Mutating a minibinder against a tetratricopeptide repeat protein

The site on this tetratricopeptide repeat protein from Pseudomonadota posed a problem of mixed chemistry. Its helices displayed aliphatic and aromatic side chains among arginines and glutamates, so a binder had to cover oily surface while accommodating nearby charges.

Target sequence: MVNGEQAVLSPDEKELLAGALLGEGLPEEAEEFLHLASETYADSETAERYLRQAQQWAPDHAAVLIGFYRFYFYKGRLKEALEIANRCLEKAARENNMPRDWRRASAQDAVFDRYDEMLPRFFLFTLKGYAYLQMRLGALEESRVAIAKLLELDPTDKIGAKVLLGVLDRIGLEDDA

Starting 68-residue binder: MNVTLSSLFYLLVPSSRSIYRVFVEEYGDEDIDVEELFADDDDEEEERYANLSFPDSIDVLIELARRR

Folding the sequences together gives this model.
């Protein structure tokens, strides 16, 4: 593990750290269990058990977290998918040296202004997923706060949060007509 | 294998078109210019990866984890 505290992170070093988010080194056991989850997808209990075994070998690896997220999402288990999204947000915040609470993220955080590819994008896309799940779960005010944060951090909307806002605004405005 | 690291992020969120489709199912069709909302060609890559099956998503995740 590189001791990054001694050096100012260049864009190349930030991209290397963002690449480590995925890791080139998913343990062979974790990879095998992900594959088993894939093969047994039709059997939800079995596939979920294999995902948990992959997690035992690589508990915080993005491939495992996103695997759980996609599994829960496709099985309609949106509350569980939301829990995974929160774990991904915490991981992204930790790796960007940001507050654990995404509501406290600021456009003036040096990491966002100088880190425009992997780690900030992981955070932004995960927050977009969070906002969508909250909207689907009926938590419209939570969704709106998350979308507002997305647009604050990403004012040119490179991740496409405006579609979510457009849908949400129409939900809110239907009562006025 | 033309999978890029940015493909990972499309696995985290439904595509813009899928989000719009949920709106239509919940609140009905409207006279909205959907081509104006989705005019960007980048939406095609987003749609491709966001709509992968679970098994295909796992294949992408494993491939990305192996790449340098």
């Amino acid at each position: 593990m590189v001791n990054g505290e001694q050096a100012v992170l260049s864009p190349d070093e930030k991209e290397l750290l963002a690449g480590a988010l995925l890791g080139e080194g998913l343990p062979e056991e974790a990879e095998e269990f992900l594959h088993l989850a894939s093969e047994t997808y039709a059997d939800s209990e079995t596939a979920e058990r294999y995902l948990r075994q992959a997690q035992q070998w690589a508990p915080d690896h993005a491939a495992v977290l996103i695997g759980f997220y996609r599994f829960y999402f496709y099985k309609g288990r949106l509350k569980e998918a939301l829990e995974i999204a929160n774990r991904c947000l915490e991981k992204a915040a930790r790796e960007n040296n940001m507050p654990r609470d995404w509501r406290r993220a600021s456009a003036q955080d040096a990491v966002f202004d100088r880190y425009d590819e992997m780690l900030p994008r992981f955070f932004l896309f995960t927050l977009k997923g969070y906002a969508y799940l909250q909207m689907r779960l009926g938590a419209l005010e939570e969704s709106r706060v998350a979308i507002a944060k997305l647009l604050e951090l990403d004012p040119t909307d490179k991740i496409g949060a405006k579609v979510l806002l457009g849908v949400l605004d129409r939900i809110g405005l239907e009562d006025d007509a | 294998m033309n999978v890029t690291l940015s493909s990972l992020f499309y696995l985290l969120v439904p595509s813009s078109r899928s989000i719009y489709r949920v709106f239509v199912e919940e609140y009905g069709d409207e006279d909205i210019d959907v081509e104006e909302l989705f005019a960007d060609d980048d939406d095609e890559e987003e749609e491709r990866y966001a709509n992968l099956s679970f098994p295909d998503s796992i294949d992408v995740l494993i491939e990305l984890a192996r790449r340098r």

All structures and binding effects here were computed, and only experiments could confirm them. Each mutant was built on, and compared with, the best design so far, called the incumbent.

R68H replaced a binder loop arginine that only grazed the target's Glu24. The predicted verdict was that the change was inconsequential. His68 brushed Glu15 and Gly23 just as lightly, suggesting that neither side chain contributed much.

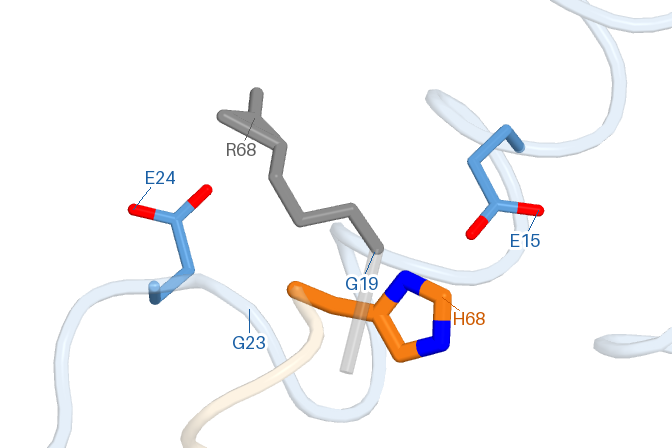
R68H near target Glu15, Gly23 and Glu24, with the old side chain gray, the new one orange and target residues blue. Here and below, any dashes link polar atoms that lie close in one sampled model; a bond that most other predictions lack is treated as absent in the text.

L61Y changed a leucine in the binder's fifth helix that rested against target Ala63 and Ile66. The mutant's modelled grip was looser than before. Tyr61 kept both contacts and added Gly67, but a large ring with a polar hydroxyl probably suited this nonpolar spot less well than leucine.

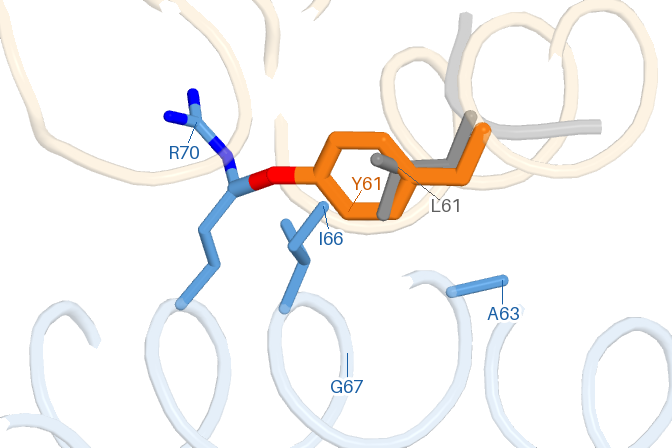
L61Y with target Ala63, Ile66, Gly67 and Arg70.

F38Y added a hydroxyl to a third-helix phenylalanine that touched target Val163. The computed interaction matched the incumbent's. Tyr38 found no stable partner, so the original contact appeared dispensable.

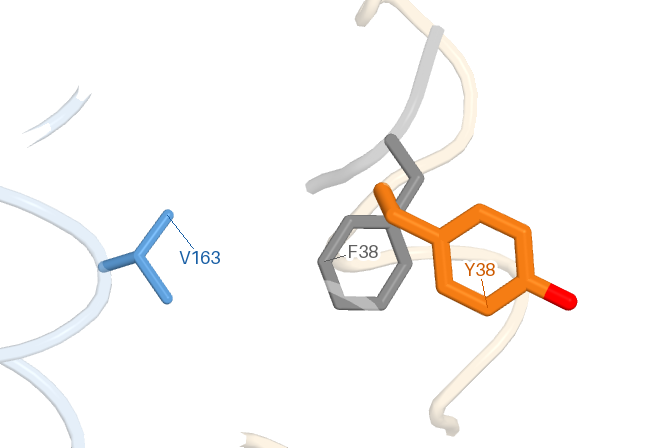
F38Y beside target Val163.

L52I altered a loop leucine whose backbone hydrogen-bonded to target Arg70 and Tyr74. The swap was predicted to be neutral. Ile52 kept both bonds, as might be expected of contacts made through the main chain.

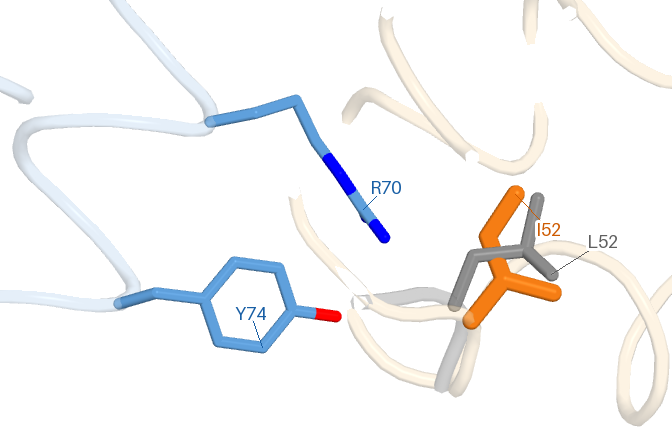
L52I with target Arg70 and Tyr74.

L52E put a negative charge at the same position, again replacing the leucine bonded to Arg70 and Tyr74. The predicted hold was no tighter or looser. Glu52 kept only the bond to Tyr74, and binder Ala50 lost its backbone bonds to both target residues. The contacts did not explain why these losses were tolerated.

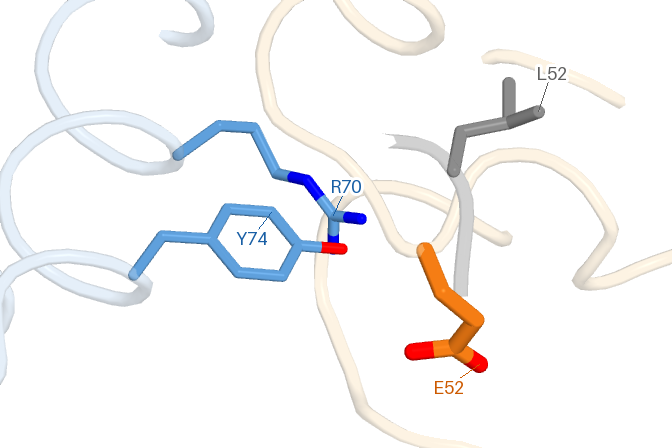
L52E with target Arg70 and Tyr74.

F9L shrank a first-helix phenylalanine that lay against target Met118, Arg121, Phe122 and Phe125. With it, the modelled interaction equalled the incumbent's. Leu9 reached the same residues, implying that this patch did not require an aromatic ring.

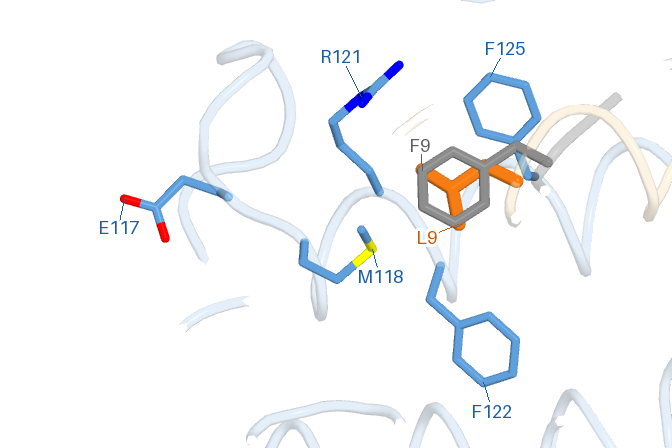
F9L with target Met118, Arg121, Phe122 and Phe125.

P14G removed a loop proline that nestled against target Phe73 and Tyr132. The computed effect was negligible. Gly14 made no lasting contact and should have made the loop more flexible, yet neither change seemed to matter.

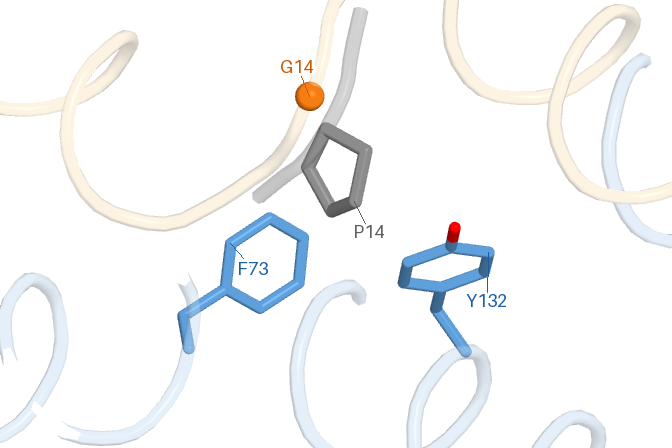
P14G near target Phe73 and Tyr132.

Y10W enlarged a first-helix tyrosine that leaned on target Phe125. The expected grip stayed about the same. Trp10 also touched only Phe125, so the larger ring apparently found little more to cover.

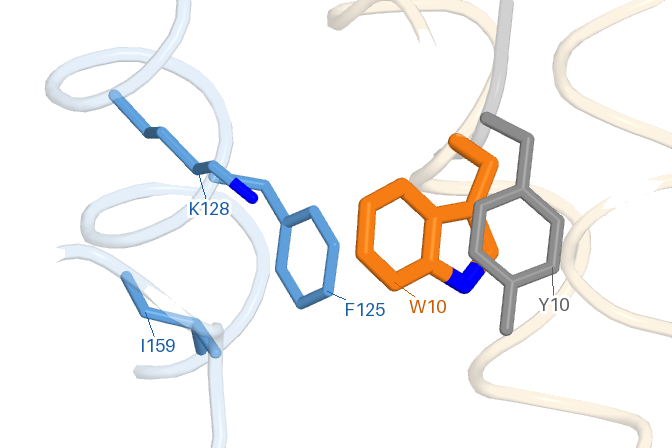
Y10W with target Phe125, Lys128 and Ile159.

V13M lengthened a loop valine in contact with target Phe125, Lys128 and Gly129. The mutant's predicted interaction was on a par with the incumbent's. Met13 retained only Lys128, which suggested that close packing here was not essential.

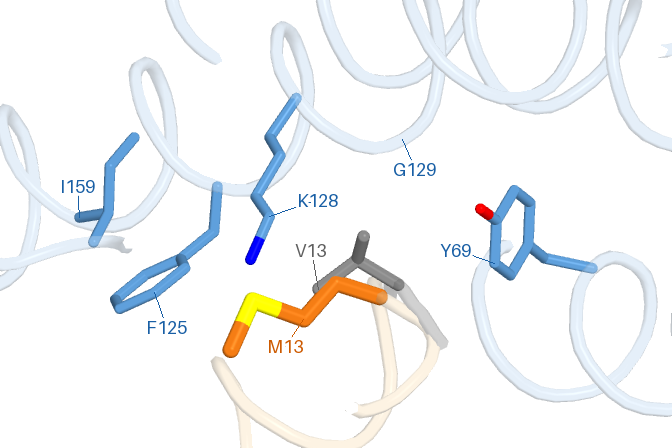
V13M with target Phe125, Lys128 and Gly129.

I58N placed a polar amide in the fifth helix, where isoleucine had packed against target Leu34 and Ser38. The predicted verdict was detrimental. Asn58 hydrogen-bonded to Ser38 and to the backbone of Leu34, but those bonds probably failed to repay the lost hydrophobic packing and the cost of stripping water from the amide.

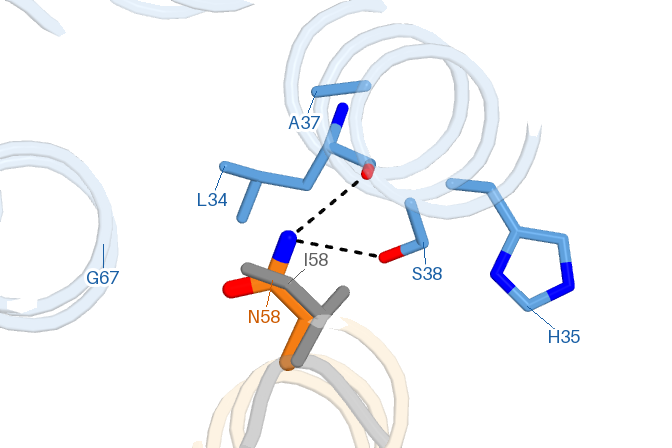
I58N with target Leu34, His35, Ala37 and Ser38.

R68Q removed the charge from the loop arginine that skimmed target Glu24. The modelled hold was essentially unchanged. Gln68 settled against Leu22 to no evident benefit. As with histidine, the position seemed peripheral, and the starting design remained the incumbent.

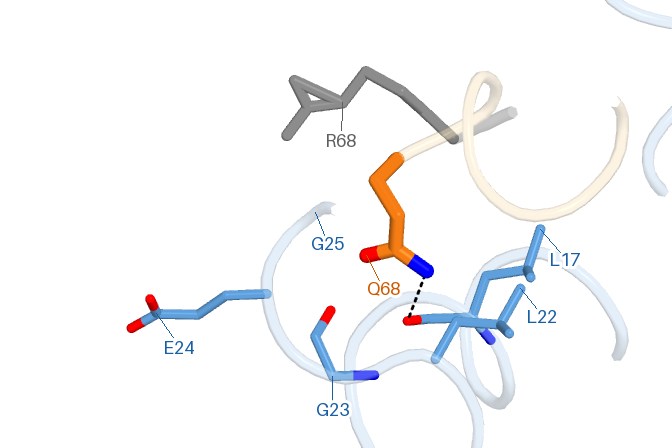
R68Q near target Leu22, Gly23 and Glu24, with the old binder superimposed on the new pose.

Y20W replaced a second-helix tyrosine that had no consistent contact with the target. This mutant was predicted to interact more strongly, and it became the incumbent. Trp20 lay across target Gly166, Val167 and Arg170. Because glycine has no side chain, it likely left room for the broad indole to sit close to the helix and cover the valine and the arginine's aliphatic stem. The salt bridge from binder Glu46 to target Lys128 disappeared, as it had in several neutral mutants, so it seemed expendable.

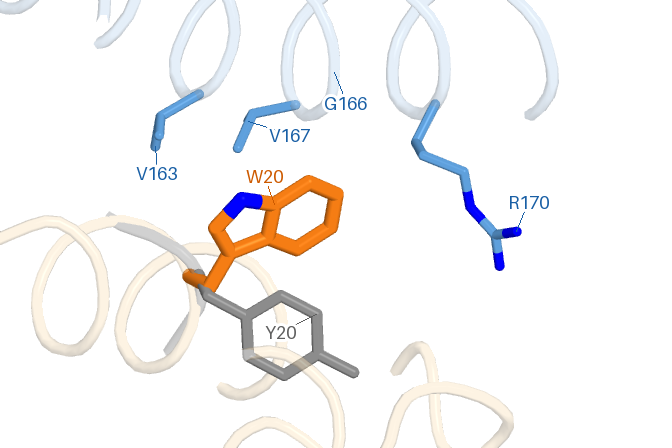
Y20W with target Gly166, Val167 and Arg170.

I19L, made on the Y20W background, moved the branch point of a second-helix isoleucine that touched target Tyr132, Val163 and Leu164. The computed grip was looser than the incumbent's. Leu19 kept those partners and added Val167, while binder Val22 lost contact with target Arg136. Leucine's different shape may have shifted how the helix sat, although the contacts alone did not settle the cause.

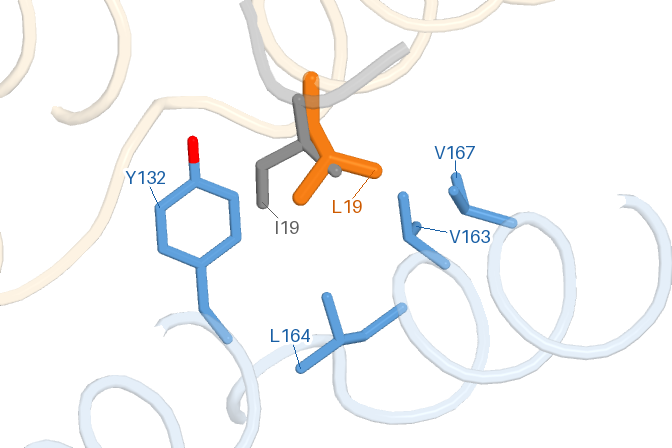
I19L with target Tyr132, Val163, Leu164 and Val167.

F9L was then tried alongside Trp20, again replacing the ring that met target Met118, Arg121, Phe122 and Phe125. The predicted interaction matched the incumbent's. Leu9 preserved those contacts, so the position appeared to accept either hydrophobic residue in both backgrounds. Phe9 stayed.

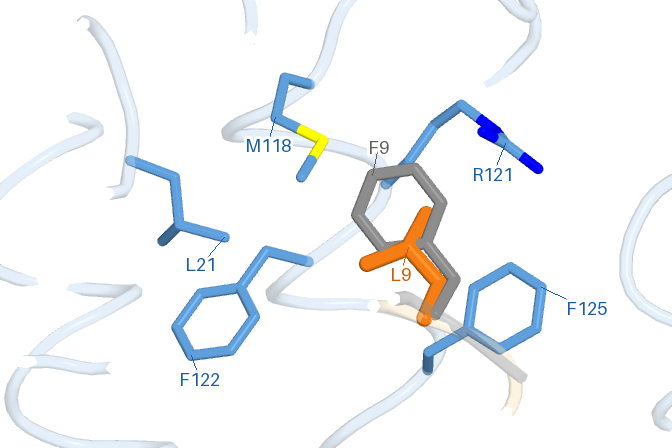
F9L on the Y20W background, with target Met118, Arg121, Phe122 and Phe125.

F23Y added a hydroxyl to a second-helix phenylalanine that, in the incumbent, covered target Val167, Arg170 and Ile171. The change was predicted to be beneficial and was kept. Tyr23 had the same partners, while binder Ile19 lost its contact with Val163, so the contacts offered no clear explanation. A hydroxyl may have suited the charged edge of this patch, but no hydrogen bond from it was seen.

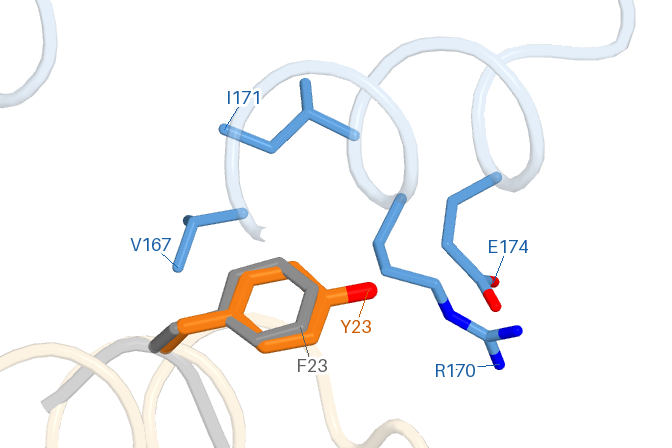
F23Y with target Val167, Arg170, Ile171 and Glu174.

The best design overall carried Y20W/F23Y. It was predicted to bind far better than the starting design, and its interface was modelled with confidence.

Final binder: MNVTLSSLFYLLVPSSRSIWRVYVEEYGDEDIDVEELFADDDDEEEERYANLSFPDSIDVLIELARRR

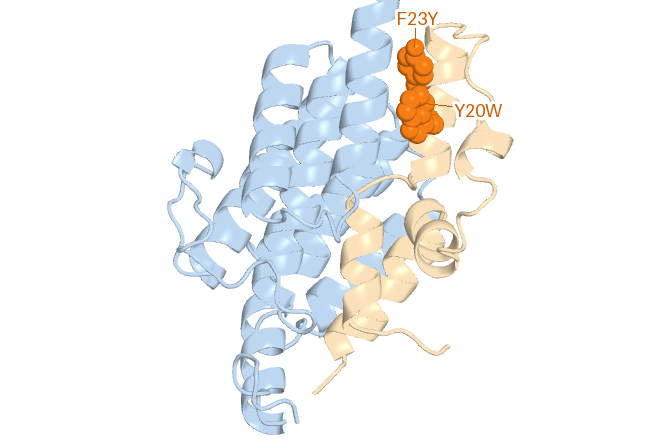
The whole final complex, with the target pale blue, the binder pale orange and the side chains that differ from the start as orange spheres.

The predictions favored broad aromatic side chains on the binder's second helix, with Trp20 and Tyr23 covering the target surface formed by Gly166, Val167, Arg170 and Ile171. Beside them, isoleucine was preferred to leucine at position 19, facing target Tyr132 and Leu164. On the fifth helix they favored aliphatic residues, with Ile58 against target Leu34 and Ser38, and Leu61 against Ala63 and Ile66. Asparagine at 58 and tyrosine at 61 were substitutions to avoid, despite the new contacts they made.

Much of the remaining modelled interface went untested. Binder Leu5, Leu8, Leu11 and Leu12 covered the hydrophobic target surface around Ile66, Met118, Phe122 and Phe125, while binder Phe54 sat among target Tyr41, Leu51, Arg70 and Phe71. Target Arg70 also hydrogen-bonded to binder Ser57 and to the backbone at 11, 50 and 52. Binder Glu26, Asp29 and Arg66 formed salt bridges with target Arg136, Arg170 and Glu31, respectively, although Asp29 also lay near the like charge of target Glu174.

Binder position 9 accepted phenylalanine or leucine, and positions 10, 13, 14, 38, 52 and 68 tolerated the substitutions tried without predicted gain. Overall, the predictions favored well-fitted nonpolar and aromatic packing from the second and fifth helices over simply adding contacts or hydrogen bonds.